Binder mutations against a bacterial 6-carboxy-5,6,7,8-tetrahydropterin synthase

The target is bacterial 6-carboxy-5,6,7,8-tetrahydropterin synthase.

Target sequence: MAARYTLKVLTEFASAHTLREYPGACARMHGHNWKVETEVDAGALDDVGMGVDFKVIKDAARRIGERLDHRYLNEVEPFTEVNPTAENIAAYFYRELAAELNNDRIHVRSVTLWETDRACVRYTEDH

Starting binder sequence: SRRMSKAEGEVAVRALEARIASGELSPAQRKDARFFLEFLAQAVEEGPGQGIFMQLIVDILKFKGELQ

Folding the sequences together gives this model.
């Protein structure tokens, strides 16, 4: 097969967090409107010519985001134990999305988490 | 996300202070409410640009039963 399809969906959630044991202003509680970009690779099209329905990706990302939305992340698992850094939040989304969406035909390629309009982290794993 | 005005934030600070003083909160809730009060009051003092953070703190406190 010469072509591959990567589908991208943007979802959002808003949360407050405190970074444990971090010096300076970032150690104080902050609120962010987090933007979550989910990329899914599809190896083939389905019967209607789609790699995967954008709604399927969006609904999965929204369900995960709802666990964190309008919460103080330090009180929400796994961030009761794991420091709620942008890196760790992105990895959390990736792993949860991969568990829900991955199969023989489609795979989560990456999650990019925007902490602000100007700063993001992109998390990916080898297949 | 809803954005609080400074005036709305000031009302929320007074409501939280009253709730802390009321005796209605458990000792654990009162300690927790005082923790969040510090950040809410600071956000109100800073004013413009803090409205989303003020609303987040208020939403968190309502979820926890520490503000009505």

All structures and binding effects described here are computed predictions, not measurements.

Step 1. What does Lys64→Arg do in the binder's third helix?

Prediction: Computed binding goes down, so Lys64 stays. Lysine forms a salt bridge with Glu75 on a target helix, whereas the arginine variant cannot be placed reliably. Both are positive, which suggests that the side chain's shape matters too.

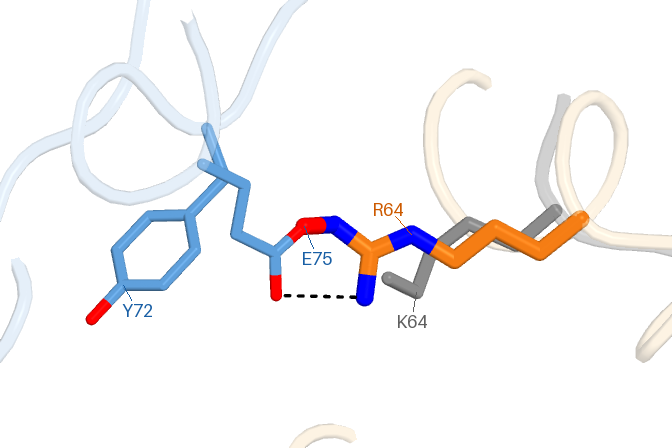
Lys64→Arg, with the old side chain in gray, the new one in orange, and target Tyr72 and Glu75 in blue. These views use one predicted model apiece and draw its polar contacts as dashes; a bond that most other predictions lack is treated as absent in the text.

Step 2. How does the binder fare with Phe53→Ser, also in the third helix?

Prediction: It falls far behind in the prediction, and the mutation is dropped. Phe53 rests against target Met29, His30 and Gly31, while serine leaves the binding arrangement uncertain. A small polar group probably cannot cover this patch.

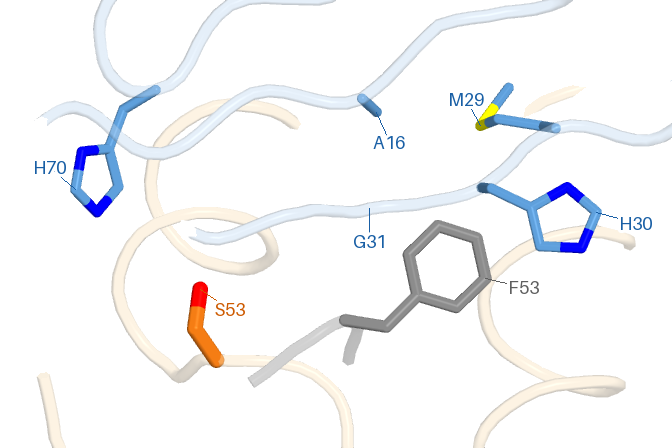
Phe53→Ser, laid onto the earlier design's pose, near target Met29, His30 and Gly31.

Step 3. What if Lys64→Tyr puts an aromatic ring near the binder's end?

Prediction: The predicted loss is large, and lysine remains. Neutral tyrosine cannot reproduce the salt bridge to target Glu75, which may be why no dependable model of the complex emerges.

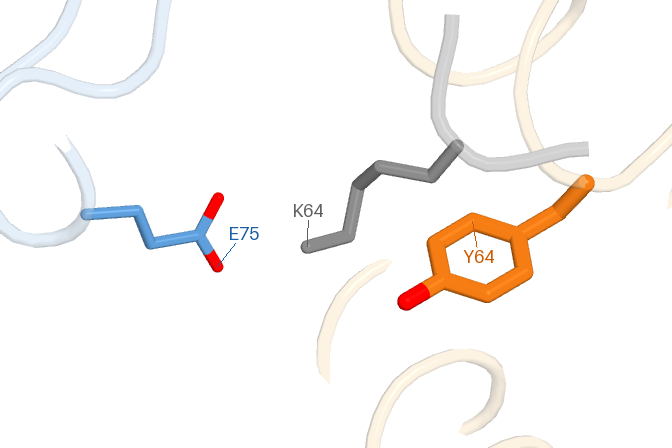
Lys64→Tyr, laid onto the earlier design's pose, with target Glu75.

Step 4. What follows from Phe63→Arg at the neighboring binder position?

Prediction: Computed binding goes up, making this the best design so far. Arginine lies against target Arg71 as phenylalanine did, despite bringing like charges together. That contact does not explain the gain, though a long side chain with a polar tip may suit these surroundings better than a ring.

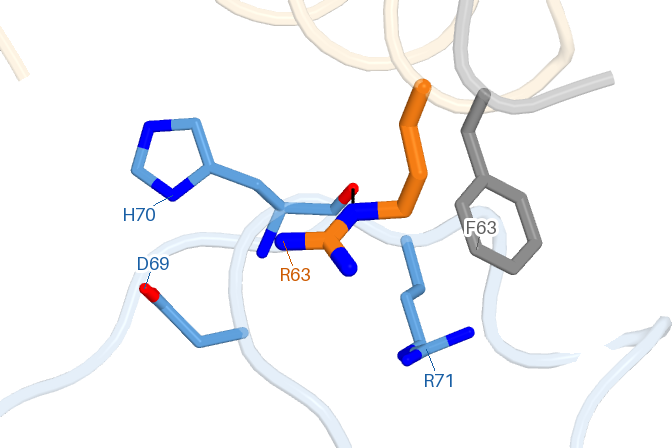
Phe63→Arg beside target Asp69, His70 and Arg71.

Step 5. With Arg63 in place, what is the effect of Phe39→Asn in the binder's second helix?

Prediction: The variant is a better predicted binder, and Asn39 joins Arg63 in the best design so far. Old and new side chains both touch Met29 in a target loop. A smaller, polar residue may keep that contact while exposing less oily surface to water.

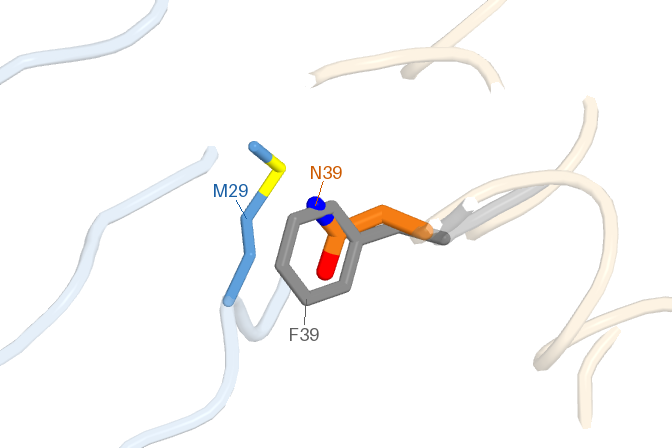
Phe39→Asn next to target Met29.

Step 6. How does Asp32→His, in the same binder helix, compare?

Prediction: It comes out behind in the prediction, so Asp32 is retained. Aspartate sits near the similarly negative target Glu75, and histidine replaces that pairing with a hydrogen bond. The exchange looks favorable, so these contacts leave the loss unexplained.

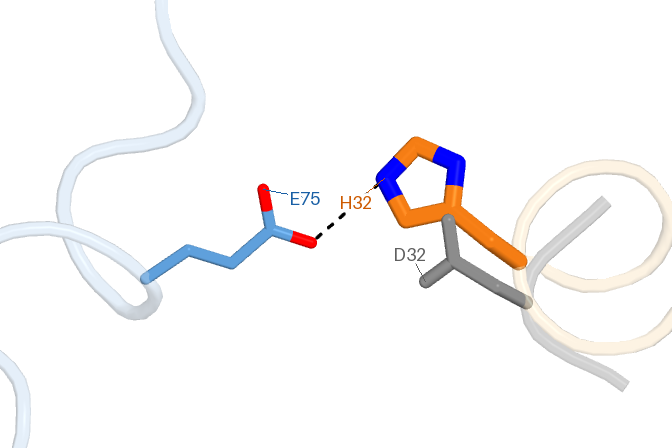
Asp32→His with target Glu75.

Step 7. What does Gln42→Leu do farther along the binder's second helix?

Prediction: Computed binding is about the same, and Gln42 stays. Glutamine lies against target Arg28 and hydrogen-bonds to it, whereas leucine only grazes it. The bond appears to add little, as is common when water can take its place.

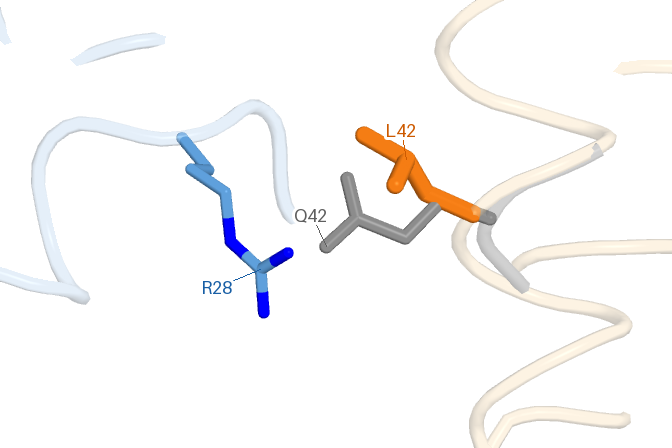
Gln42→Leu beside target Arg28.

Step 8. What happens when Phe36→Ile swaps a ring for a branched side chain in that helix?

Prediction: Computed binding drops sharply, and Phe36 is kept. The ring touches target Met29 and Tyr72, but isoleucine reaches only Met29. Binder Phe35 also loses target Tyr72, binder Leu56 loses target Ala16, and binder Ser1 loses its hydrogen bond to target His70. A new hydrogen bond from binder Asn39 to the target's Met29 backbone does not compensate. Phe36 may help seat the wider interface.

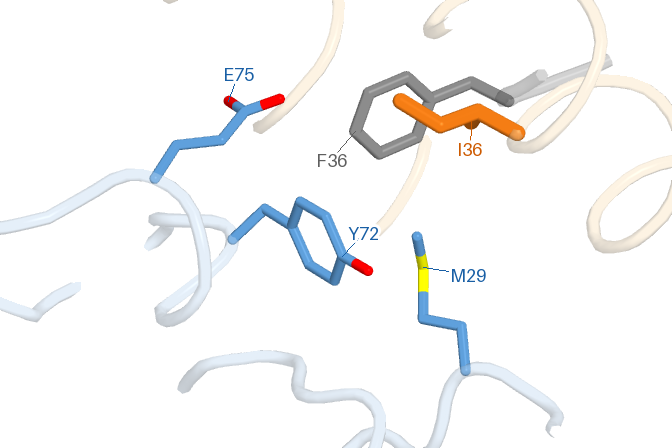
Phe36→Ile with target Met29, Tyr72 and Glu75.

Step 9. What comes of Ser1→Thr in the binder's opening loop?

Prediction: The designs are about level in the prediction, so serine remains. Ser1 hydrogen-bonds to target His70. Threonine keeps that bond and adds bonds to target Asn33 through its side chain and backbone, perhaps worth little at a mobile chain end.

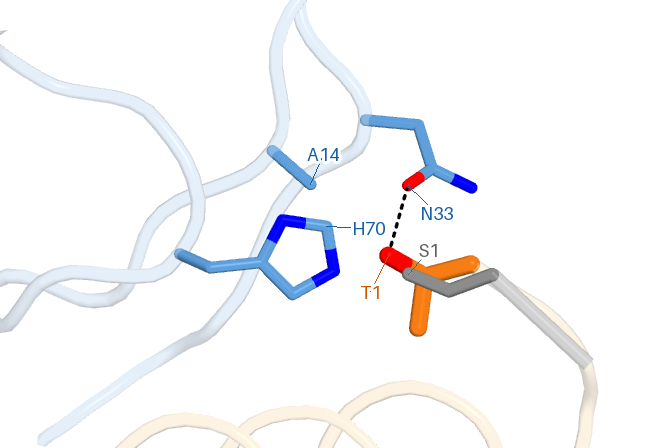
Ser1→Thr near target Ala14, Asn33 and His70.

Step 10. How does the binder respond to Leu56→Phe in its third helix?

Prediction: It becomes a far poorer predicted binder, and Leu56 stays. Leucine nestles against the target's strand residues Ala14, Ser15, Ala16, Gly31 and His70. Phenylalanine keeps Ala14 and Gly31 but trades the others for target His32 and Asn33. Binder Ser1 and Asp59 lose hydrogen bonds to target His70, with Ser1 bonding to Asn33 instead. The ring seems too bulky for leucine's place.

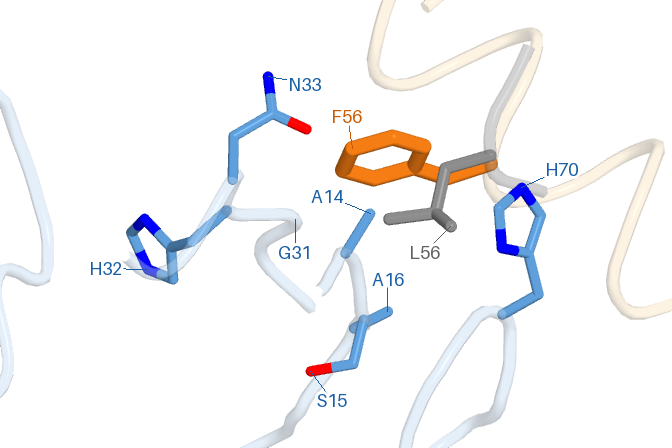
Leu56→Phe among target Ala14, Ser15, Ala16, Gly31, His32, Asn33 and His70.

Step 11. What does Lys64→Met, with its similarly flexible side chain, do to the binder?

Prediction: It brings a large predicted loss and is set aside. Methionine cannot form lysine's salt bridge with target Glu75, and the binder's placement becomes uncertain. Together with the arginine and tyrosine results, this suggests a need for both lysine's charge and its shape.

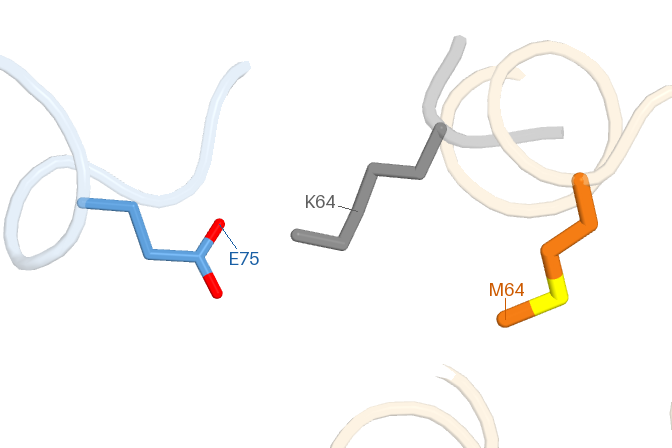
Lys64→Met, laid onto the earlier design's pose, with target Glu75.

Step 12. Where does Asn39→His leave the binder?

Prediction: Computed binding hardly moves, and Asn39 carries forward. Either residue touches target Met29, consistent with a position that accepts different polar side chains smaller than phenylalanine.

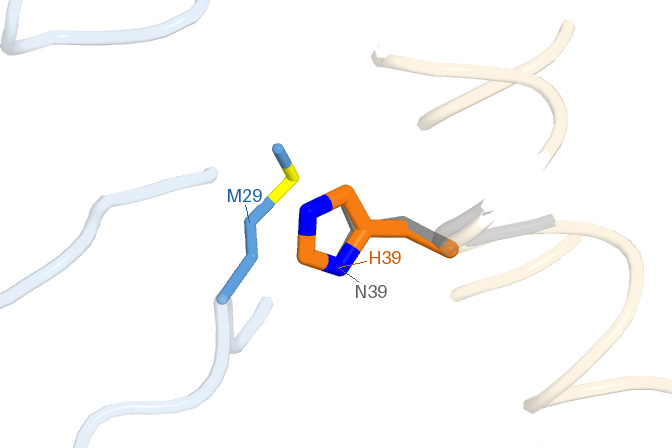
Asn39→His next to target Met29.

Step 13. What results from Ile60→Asp in the binder's third helix?

Prediction: Computed binding goes down steeply, so Ile60 is retained. Isoleucine sits against target Arg71 and Tyr72, while the aspartate variant has no reliably modelled position. Even with an arginine nearby, losing nonpolar contact and burying a charge are probably costly.

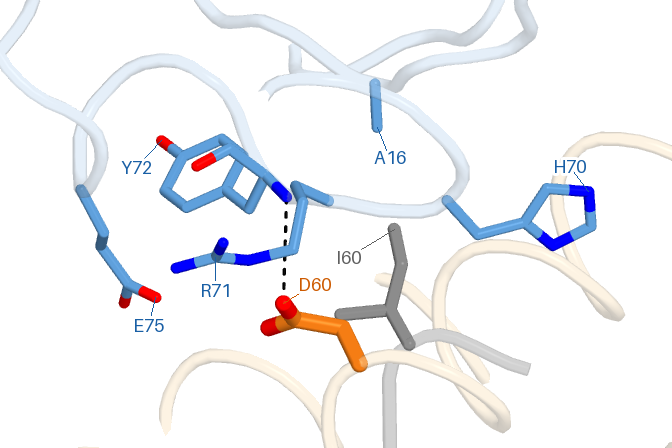
Ile60→Asp near target His70, Arg71, Tyr72 and Glu75.

Step 14. How does Phe35→Met fare in the binder's second helix?

Prediction: It roughly ties the best design so far in the prediction and is not adopted. Phenylalanine touches target Met29 and Tyr72, and methionine only Tyr72. This position's contact with Met29 appears dispensable.

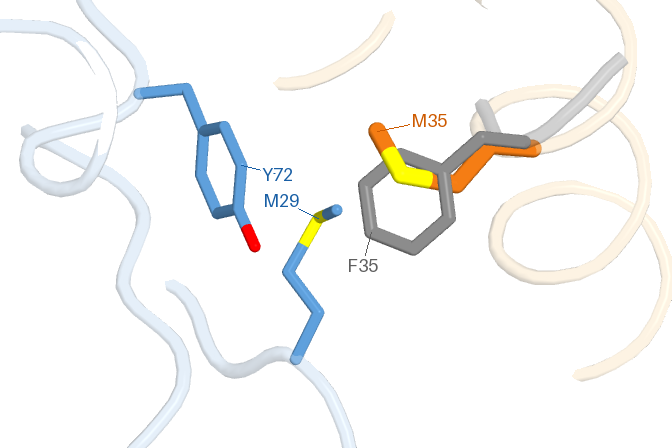
Phe35→Met with target Met29 and Tyr72.

Step 15. What is the effect of Phe53→Leu in the binder's third helix?

Prediction: The predicted gain is large, and Leu53 joins Asn39 and Arg63 in the best design so far. Like phenylalanine, leucine touches target Met29, His30 and Gly31. Nearby, binder Ile52 now reaches target Gly31 and His32, and binder Ile57 reaches target Met29, although binder Ser1 loses its bond to target His70 and binder Leu56 loses target Ala16. Leucine may let the helix settle closer while supplying the nonpolar cover that serine lacks.

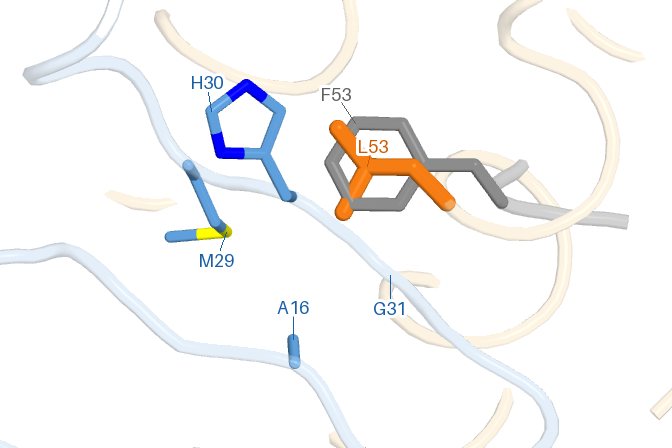
Phe53→Leu with target Ala16, Met29, His30 and Gly31.

Step 16. What happens when Phe36→Trp enlarges a ring in the binder's second helix?

Prediction: The variant comes out far behind in the prediction, and Phe36 remains. Both rings touch target Met29 and Tyr72, so the contacts offer no explanation. Since isoleucine also loses heavily, the site may be closely matched to phenylalanine's size and shape.

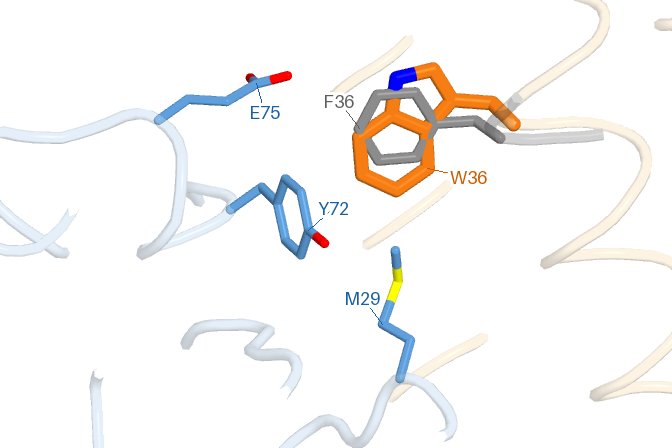
Phe36→Trp with target Met29, Tyr72 and Glu75.

Step 17. What does Gln42→Ser do in the same binder helix?

Prediction: Computed binding is essentially unchanged, and Gln42 is kept. Glutamine leans on target Arg28, while serine makes no lasting target contact. As with leucine here, giving up that interaction seems to cost little.

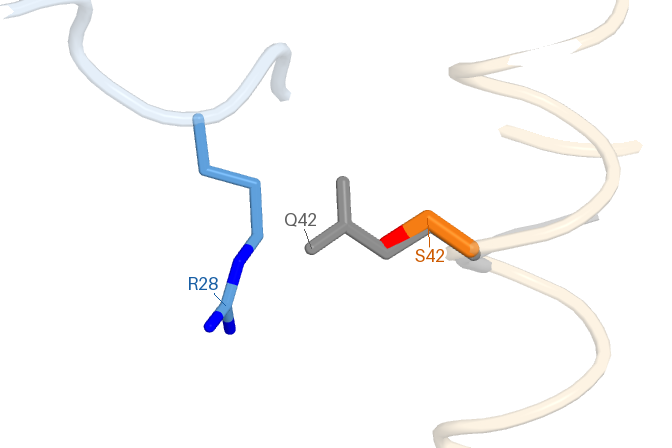
Gln42→Ser near target Arg28.

The best design overall carries Phe39→Asn + Phe53→Leu + Phe63→Arg. It is a far better predicted binder than the start, and its interface is modelled with confidence. In that model, binder Arg63 also hydrogen-bonds to the backbone of target His70, and binder Glu46 forms a salt bridge with target Arg28.

Final binder sequence: SRRMSKAEGEVAVRALEARIASGELSPAQRKDARFFLENLAQAVEEGPGQGILMQLIVDILKRKGELQ

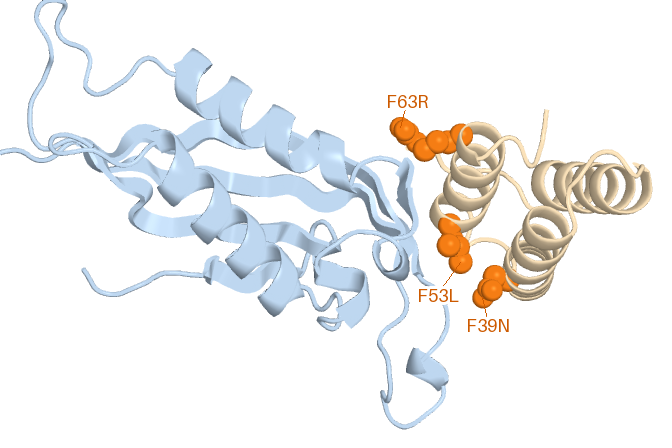
The whole final complex, with the target in pale blue, the binder in pale orange, and side chains that differ from the start as orange spheres.

Against this target, the predictions favor closely fitted nonpolar side chains on the binder's second and third helices. Binder Phe36 spans target Met29 and Tyr72, binder Leu53 covers target Met29 through Gly31, binder Leu56 meets the target strands around Ala14 and His70, and binder Ile60 rests on target Arg71 and Tyr72. Around this core, they favor lysine at binder position 64 to pair with target Glu75, arginine at 63, asparagine or histidine at 39, and aspartate over histidine at 32. Binder positions 1, 35 and 42 tolerate the mutations tried.

The predictions argue against a small polar residue at binder position 53, phenylalanine in place of leucine at 53 or 56, a negative charge at 60, and replacing Phe36 or Lys64. Overall, they appear to reward a good fit in the core more than added hydrogen bonds.